# Design review: an antibody Fv against a TPR protein from Methanomicrobiales

The target is Tetratricopeptide TPR_2 from Methanomicrobiales, possibly one domain of a longer protein. TPR repeats are pairs of helices that stack side by side, and they often serve as docking surfaces for other proteins.

Target sequence: MFWREIELNPEEPAIWDNLGDCYEMIGESEKAIEAYFRSIELGLEDPEVYMRLADLLISQGDYEESLELFDLIITMTPDDAEVWKVRADILYELSRYSEALESVNTG

The binder is an antibody Fv, a heavy and a light variable domain, numbered sequentially along each chain as shown.

Starting design: VH: QVQLVQSGAEVKKPGASVKVSCKASGYNFLALVIHWVRQAPGQRLEWMGWIDLLNDETKYSQKFQGRVTITRDTSASTAYMELSSLRSEDTAVYYCAGRPKFKYLPNRLGYWGQGTLVTVSS VL: DIQMTQSPSTLSASVGDRVTITCRASQSISDDLAWYQQKPGKAPKLLIYDATSLQSGVPSRFSGSGSGTEFTLTISSLQPDDFATYYCQQSYSDVWTFGQGTKVEIK

A model of the two together, with the target as the first chain:
């Protein structure tokens, strides 16, 4: 656990990212989500963390919030075809089919 | 850390418009929701509206509907509030304030600009 | 609109005093309440969110309590830096509203 590191450096995004990874490894998905969002709130701009969080939200059935994360990921990595494809899959789950087609065609 | 820096004080005549800028730094600009809040001398804080910087969606207080326009310039990392048809009672300090857009984060105004005094006088 | 009413409007206190400020909502707002401190010529500063959660960097002498329609901000031992105006604010509805403020003055 990274609780002592949080106590010493509570404003460090990487520590909250690491805590999220730990919670995910032990199956504590809700706590992992909280830790990842805390990391992002503190200014983390690593698209890999956004993607891990988005995948976790999809597994929890929260497609709307996951879509918002993918829209941000696209601003960071606009040339990543896989990101556009996953975005389209999320849009299909939300029954937003014309937007899903646009996302596939852009990727 | 998120920083919000606003444009300087303005003096306007009744009937004019004012446009106040709010430049954000230290955070992904598109991941913010920017609120505008004003405070007339000796009065309470008054919410005017917000903009979701990712999708450009806005919400306005009914009191200001039709007179306020909140916009963004993504390339400048700047939000704007324009208030038209100014009256003397619009004299106030105008604040921008920010929060992360995600529903999993608390819905609170943790980041505030320094304020912009707008004086409306004849 | 949800009306927020604070009491008292003005409070005179000495350093070391326990200070209590009450905020009442015109309808239930669950725990969607924040407390702000504002000093003259300065922007408001967030102290408490979700009725009871202390914002990072805020001294532990500040605490919040309540839910539904009645909320309290407490300063356990007033310090010189705490002479200011305090506002409650609800975010339960799409239209956000603030209380009228409580000015805490030196006795």
């Amino acid at each position: 656990m990274f609780w002592r590191e949080i106590e010493l450096n509570p404003e460090e995004p990487a520590i909250w990212d690491n805590l999220g990874d730990c919670y995910e490894m032990i199956g504590e998905s809700e706590k992992a989500i909280e830790a990842y969002f805390r990391s992002i709130e503190l200014g983390l701009e690593d698209p890999e963390v956004y993607m891990r969080l988005a995948d976790l939200l999809i597994s929890q059935g929260d497609y709307e919030e996951s879509l918002e994360l993918f829209d941000l990921i696209i601003t960071m990595t606009p040339d990543d075809a896989e990101v556009w494809k996953v975005r389209a899959d999320i849009l299909y789950e939300l029954s937003r089919y014309s937007e899903a087609l646009e996302s596939v065609n852009t990727g | 850390q998120v920083q919000l820096v606003q444009s300087g004080a303005e003096v306007k005549k009744p009937g004019a418009s004012v446009k106040v800028s709010c430049k954000a730094s230290g955070y992904n600009f598109l991941a913010l929701v920017i609120h505008w809040v004003r405070q007339a001398p000796g009065q309470r804080l008054e919410w005017m509206g917000w903009i979701d910087l990712l999708n450009d969606e806005t919400k306005y207080s009914q009191k200001f509907q039709g007179r306020v326009t909140i916009t963004r310039d993504t390339s400048a990392s700047t939000a704007y509030m324009e208030l038209s048809s100014l009256r003397s009672e619009d004299t106030a300090v105008y604040y921008c304030a920010g929060r992360p857009k995600f529903k999993y984060l608390p819905n609170r105004l943790g980041y505030w600009g320094q304020g912009t005094l707008v004086t409306v006088s004849s | 609109d949800i009306q927020m009413t604070q009491s008292p409007s003005t409070l005179s206190a000495s350093v070391g005093d326990r200070v209590t400020i009450t905020c009442r909502a015109s309808q239930s707002i669950s725990d969607d309440l924040a407390w702000y401190q504002q000093k003259p010529g300065k922007a408001p500063k967030l102290l408490i969110y979700d009725a009871t959660s202390l914002q990072s960097g805020v001294p532990s002498r500040f605490s919040g309590s309540g839910s539904g329609t009645e909320f309290t901000l407490t300063i356990s031992s007033l310090q010189p830096d705490d002479f200011a105006t305090y506002y409650c604010q609800q975010s339960y509805s799409d239209v956000w509203t603030f209380g009228q403020g409580t000015k805490v003055e030196i006795k």

Each effect on binding reported here is a computational call, resting on how a structure prediction model rated the interface; the structures are models too, and nothing has been measured.

In the starting model the heavy chain does most of the work. Its third loop lies over target helices, with heavy Phe102 against target Phe37, Glu65, Leu69 and Leu72, and heavy Tyr104 against target Ile33, Phe37, Leu57, Asp62 and Glu65. Heavy Lys101, Lys103 and Arg108 form salt bridges with target Glu68, Asp62 and Glu41. Heavy Tyr27 and Leu54 add contacts from the first and second loops, while light Ser56 hydrogen-bonds to target Glu11. This design is the first reference. A later design replaces the reference only when its predicted binding is better.

## 1. Heavy leucine 54 to arginine

Leucine 54 to arginine renders the binder less potent at binding the target, by prediction, so the reference stays. Heavy Leu54, in the second heavy loop, rests on target Asp71 and Leu72. With arginine there, the model no longer places the interface with confidence, so no new contacts can be read. A likely reason is that a charged side chain is a poor substitute for a greasy one beside target Leu72, even with an acid nearby.

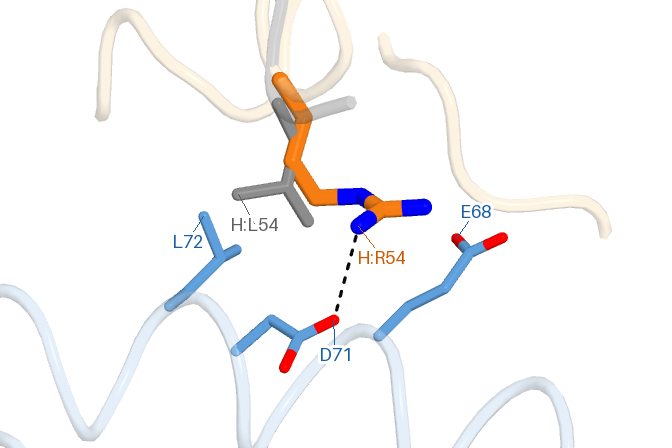
Heavy leucine 54 to arginine, with the old side chain gray, the new one orange, and target residues Glu68, Asp71 and Leu72 blue. These views use one predicted model apiece and draw its polar contacts as dashes; some don't hold up in repeat predictions, and the text doesn't count them.

## 2. Heavy phenylalanine 102 to tyrosine

Once phenylalanine 102 becomes tyrosine, the predicted interaction with the target is undermined, and the reference is unchanged. Heavy Phe102 sits in the third heavy loop and packs against target Phe37, Glu65, Leu69 and Leu72. The tyrosine version has no reliable modelled pose. The two side chains differ only by a hydroxyl, so the added polarity in a mostly apolar setting is the probable cost.

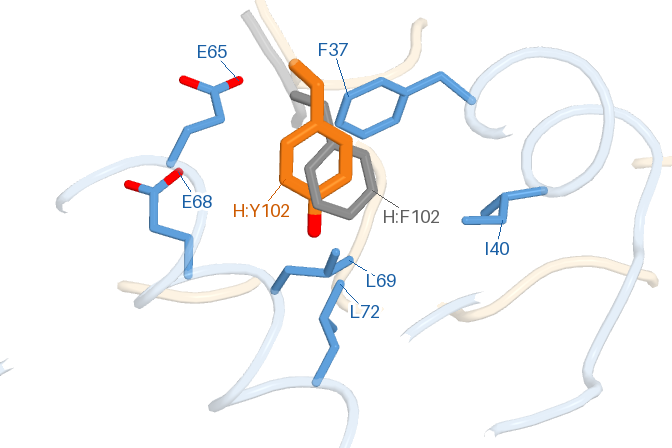
Heavy phenylalanine 102 to tyrosine, near target residues Phe37, Ile40, Glu65, Glu68, Leu69 and Leu72.

## 3. Heavy tyrosine 111 to leucine

The complex between the target and the tyrosine 111 to leucine variant is predicted to bind more tightly than the reference, and becomes the new reference. Heavy Tyr111, late in the third heavy loop, makes only a marginal contact with target Glu41, and Leu111 makes no lasting one. The direct contacts therefore do not explain the gain.

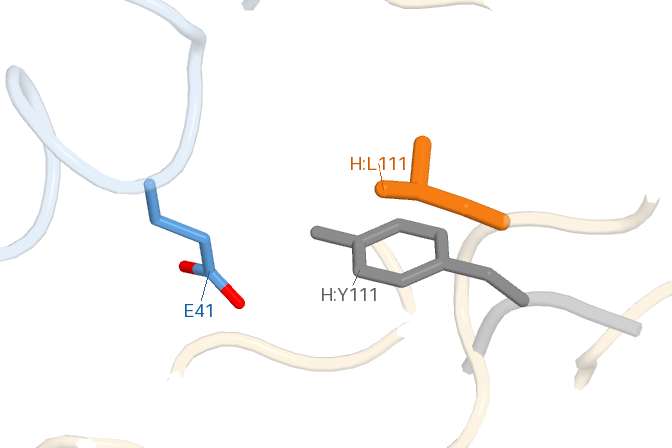
Heavy tyrosine 111 to leucine, near target residue Glu41.

## 4. Heavy phenylalanine 102 to glutamine

Bearing glutamine in place of phenylalanine 102, the binder is expected to bind the target far less strongly, and the reference stands. The aromatic ring had packed on target Phe37, Glu65, Leu69 and Leu72; with glutamine, the model cannot settle on a trustworthy arrangement. Glutamine is polar and has no ring, which probably suits this greasy patch even less than tyrosine does.

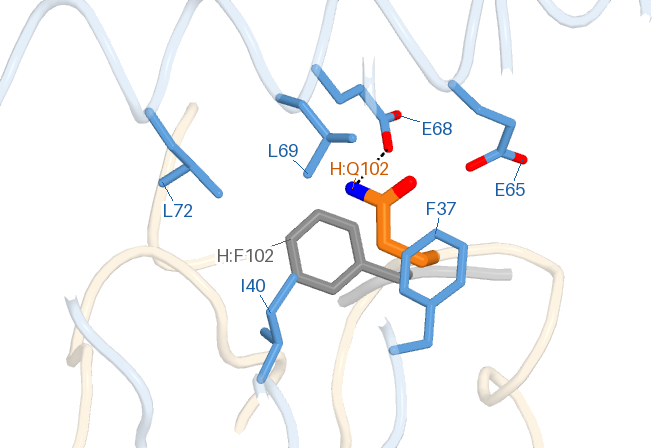
Heavy phenylalanine 102 to glutamine, near target residues Phe37, Ile40, Glu65, Glu68, Leu69 and Leu72.

## 5. Heavy tyrosine 104 to arginine

Tyrosine 104 to arginine: predicted binding improves over the reference, and this replacement is carried forward. Heavy Tyr104, in the third heavy loop, packs on target Ile33, Phe37, Leu57, Asp62 and Glu65 and hydrogen-bonds to Asp62. Arg104 keeps the packing on Ile33, Phe37 and Glu65 and forms salt bridges with target Glu30, Asp62 and Glu65. Heavy Lys103 gives up its salt bridge with Asp62 and its backbone hydrogen bond to Glu65. The likely benefit is a positive charge placed among several acids.

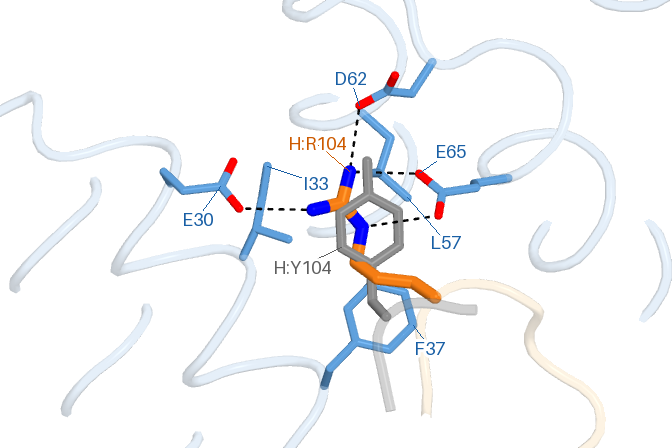
Heavy tyrosine 104 to arginine, near target residues Glu30, Ile33, Phe37, Leu57, Asp62 and Glu65.

## 6. Heavy proline 100 to asparagine

Proline 100 to asparagine renders the binder neither more nor less potent at binding the target, as far as the prediction can tell, and it is not carried forward. Heavy Pro100, early in the third heavy loop, grazes target Glu41; Asn100 grazes Ile40 instead. Elsewhere, heavy Asn28 now touches target Leu72 and heavy Phe102 reaches Tyr50 and Glu68, while light Ser56 loses a hydrogen bond to target Arg38. With so slight a contact before and after, a neutral result is unsurprising.

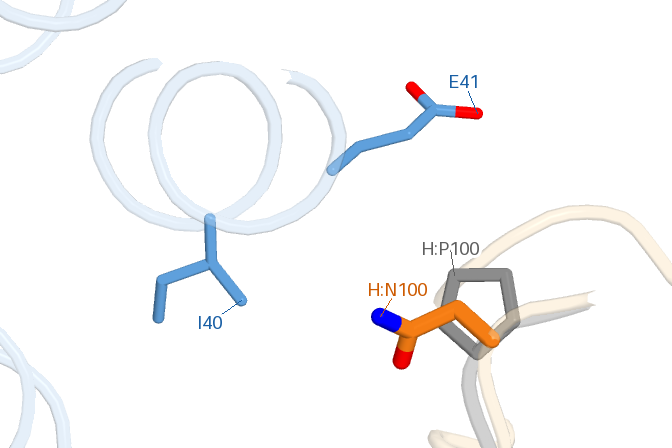
Heavy proline 100 to asparagine, near target residues Ile40 and Glu41.

## 7. Heavy leucine 30 to tyrosine, proline 100 to asparagine and leucine 105 to threonine, with light serine 56 to threonine

Once these four replacements are made together, the predicted interaction with the target is undermined, and the reference remains. Heavy Tyr30 still packs on target Thr75, as Leu30 did, and heavy Asn100 makes only glancing contacts. Heavy Thr105 keeps target Phe37 but loses Glu41. Light Thr56 keeps its hydrogen bond to target Arg38 and gains packing on Pro10, but loses the hydrogen bond to Glu11. Asparagine 100 was neutral alone, so the loss may lie with the other three, though this design cannot separate them.

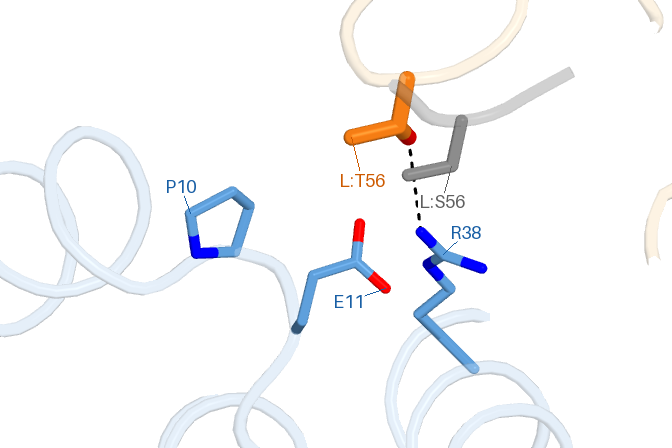
Light serine 56 to threonine, near target residues Pro10, Glu11 and Arg38.

## 8. Heavy phenylalanine 102 to leucine

The complex between the target and the phenylalanine 102 to leucine variant is predicted to bind more tightly than the reference, and takes its place. In the current reference, heavy Phe102 packs on target Phe37, Ile40, Leu69 and Leu72; Leu102 holds Leu69 and Leu72 and adds Glu68. Heavy Arg108 gains packing on target Glu41, while heavy Tyr27 loses its contacts with Ile40 and heavy Arg104 its salt bridge with Glu30. Leucine stays apolar in a smaller shape, which may suit the patch, but the contacts alone do not account for the gain.

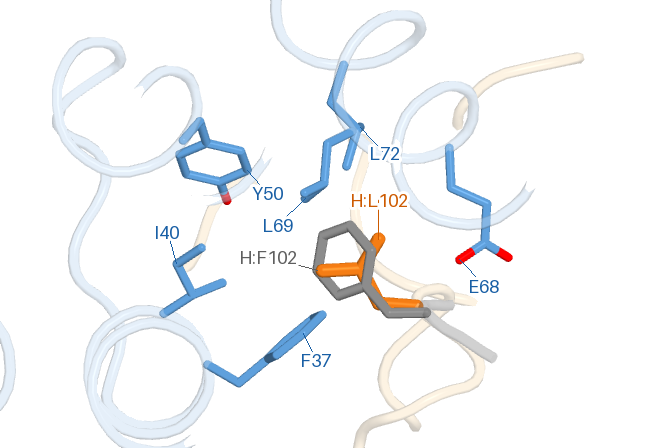
Heavy phenylalanine 102 to leucine, near target residues Phe37, Ile40, Tyr50, Glu68, Leu69 and Leu72.

## 9. Heavy valine 33 to isoleucine

Bearing isoleucine in place of valine 33, the binder is predicted to hold the target with unchanged strength, so the reference stays. This first-loop position has no lasting target contact with either side chain. Exchanging one apolar residue for a slightly larger one here seems to matter little.

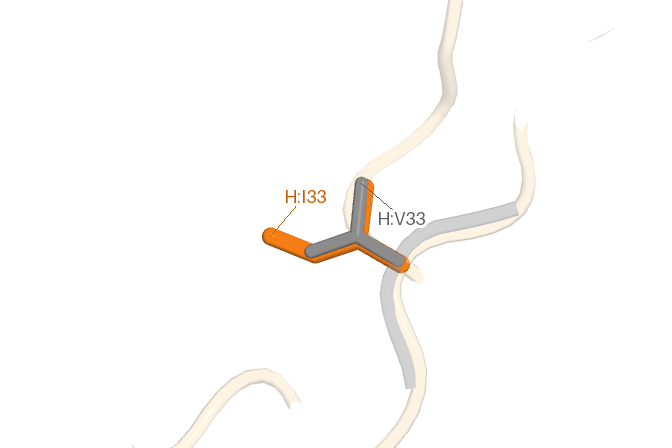
Heavy valine 33 to isoleucine, with no target residue close enough to be drawn.

## 10. Heavy glutamate 57 to lysine

Glutamate 57 to lysine: predicted binding holds steady versus the reference, which is kept. Heavy position 57 lies in the second heavy loop, away from the target in both models. Even a reversal of charge has no visible effect, probably because no target residue is near enough to feel it strongly.

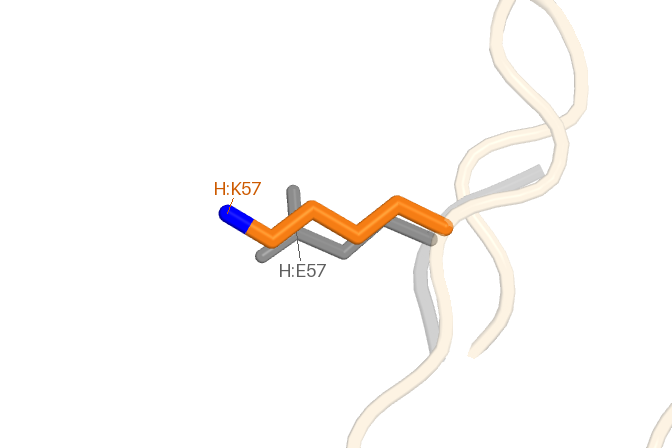
Heavy glutamate 57 to lysine, with no target residue close enough to be drawn.

## 11. Heavy leucine 109 to valine

Leucine 109 to valine renders the binder less potent at binding the target, in the model's judgement, and the reference stays. Heavy Leu109, in the third heavy loop, has a faint contact with target Glu41 that Val109 lacks. So small a change in contact does not really explain the drop.

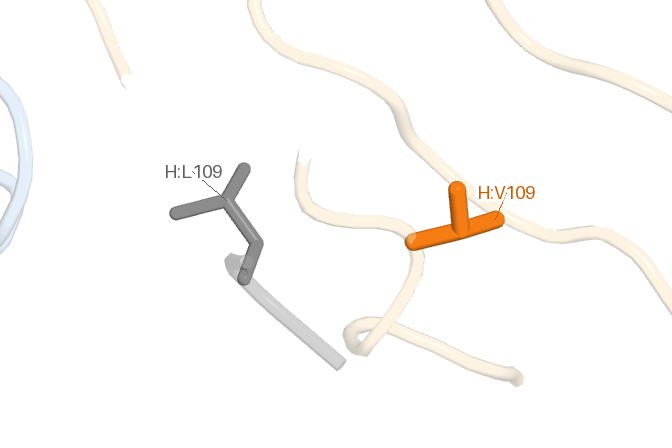
Heavy leucine 109 to valine, with the old binder laid onto the new pose and no target residue close enough to be drawn.

## 12. Heavy valine 33 to isoleucine, glutamate 57 to lysine and proline 100 to asparagine, with light tryptophan 96 to tyrosine

Once these four replacements are combined, the predicted interaction with the target is strengthened, and all four enter the reference. Heavy Ile33, heavy Lys57 and light Tyr96 make no lasting target contact, and heavy Asn100 only brushes Ile40 and Glu41. Around them, heavy Tyr27 gains a hydrogen bond to the backbone of target Glu41, heavy Leu102 regains Phe37, and heavy Arg108 loses its packing on Glu41. The three heavy replacements were each neutral alone, and light tyrosine 96 was never tried alone, so the source of the gain is open.

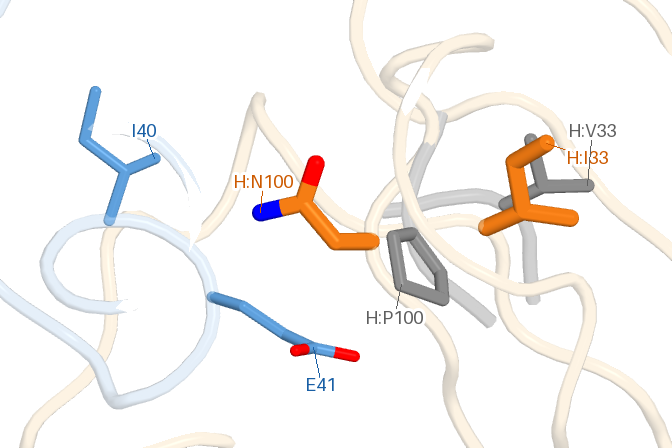
Heavy proline 100 to asparagine and valine 33 to isoleucine, near target residues Ile40 and Glu41.

## 13. Heavy leucine 54 to alanine

The complex between the target and the leucine 54 to alanine variant is predicted to bind less tightly than the reference, which is retained. Heavy Leu54 packs on target Leu72, and Ala54 is left without a lasting contact. Light Ser56 gains a hydrogen bond to target Arg38, while heavy Arg104 loses packing on Glu65. Alanine is apolar but short, so lost greasy contact is the likely cause.

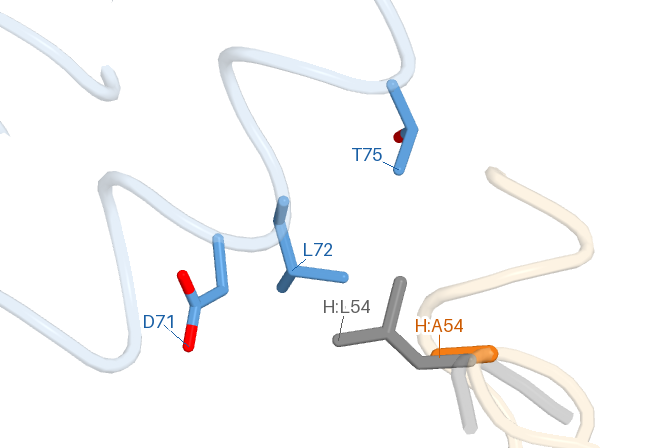
Heavy leucine 54 to alanine, near target residues Asp71, Leu72 and Thr75.

## 14. Heavy tyrosine 27 to arginine

Bearing arginine in place of tyrosine 27, the binder is predicted to bind the target less strongly, and the reference is unchanged. Heavy Tyr27, in the first heavy loop, packs on target Glu41, Leu42 and Gly43 and hydrogen-bonds to the backbone of Glu41. Arg27 loses all of this and gains a salt bridge and packing with Glu45; the backbone hydrogen bond to Glu45 survives. One new charge pair apparently does not repay the lost tyrosine contacts.

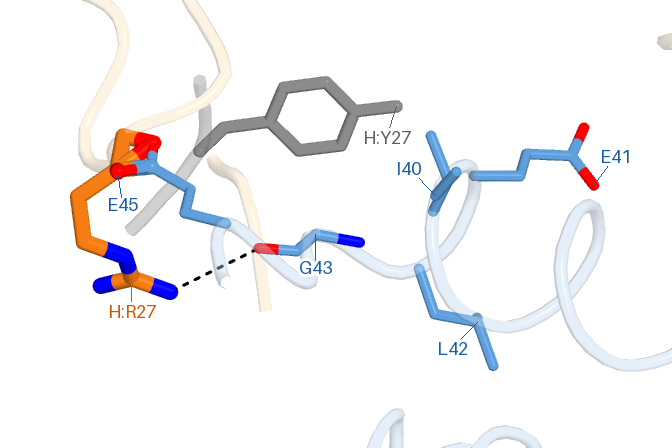
Heavy tyrosine 27 to arginine, near target residues Ile40, Glu41, Leu42, Gly43 and Glu45.

## 15. Heavy tyrosine 27 to glutamine, leucine 102 to arginine, arginine 104 to tyrosine and arginine 108 to tyrosine

With these four replacements together, predicted binding deteriorates greatly versus the reference, which stays as it was. The model finds no dependable pose, so only the old contacts can be discussed. The design puts a charge where heavy Leu102 met target Phe37, Glu68, Leu69 and Leu72, and removes the arginines that paired with target Asp62 and Glu65 (Arg104) and Glu41 (Arg108). Both changes plausibly hurt, but their shares cannot be separated.

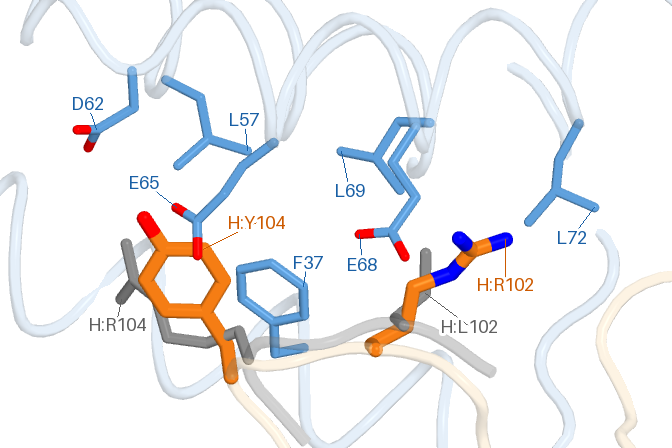
Heavy arginine 104 to tyrosine and leucine 102 to arginine, with the variant laid onto the earlier design's pose near target residues Phe37, Leu57, Asp62, Glu65, Glu68, Leu69 and Leu72.

## The best design

The reference set by design 12 is the overall best, and is predicted to bind far better than the starting design.

Final design: VH: QVQLVQSGAEVKKPGASVKVSCKASGYNFLALIIHWVRQAPGQRLEWMGWIDLLNDKTKYSQKFQGRVTITRDTSASTAYMELSSLRSEDTAVYYCAGRNKLKRLPNRLGLWGQGTLVTVSS VL: DIQMTQSPSTLSASVGDRVTITCRASQSISDDLAWYQQKPGKAPKLLIYDATSLQSGVPSRFSGSGSGTEFTLTISSLQPDDFATYYCQQSYSDVYTFGQGTKVEIK

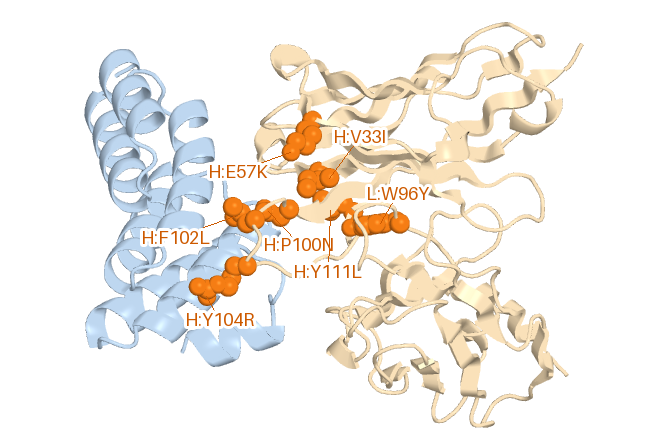
The whole final complex, with the target pale blue, the binder pale orange, and side chains that differ from the start shown as orange spheres.

## What this target wants from a binder

The predictions favor a greasy contact flanked by positive charge. Heavy 102 faces target Leu69 and Leu72 and needs an apolar side chain: leucine is preferred to phenylalanine, while tyrosine and glutamine are both predicted to be worse. Heavy 54 calls for leucine beside target Leu72, since alanine and arginine each weaken the prediction.

Heavy 104 favors arginine over the original tyrosine, facing target Asp62 and Glu65. Heavy Arg108 pairs with target Glu41 and is worth keeping, though its loss was only tested alongside others. Charge is no cure-all: at heavy 27, tyrosine is favored over arginine even with target Glu45 in reach.

Heavy 109 favors leucine over valine and heavy 111 leucine over tyrosine, for reasons the contacts leave unclear. Heavy 33, 57 and 100 tolerate the changes tried alone. Heavy Leu105 and light Ser56 were altered only within a losing group, so leaving them alone is the cautious choice. Above all, the predictions advise against polar or charged side chains at heavy 102 and against giving up the leucine at heavy 54.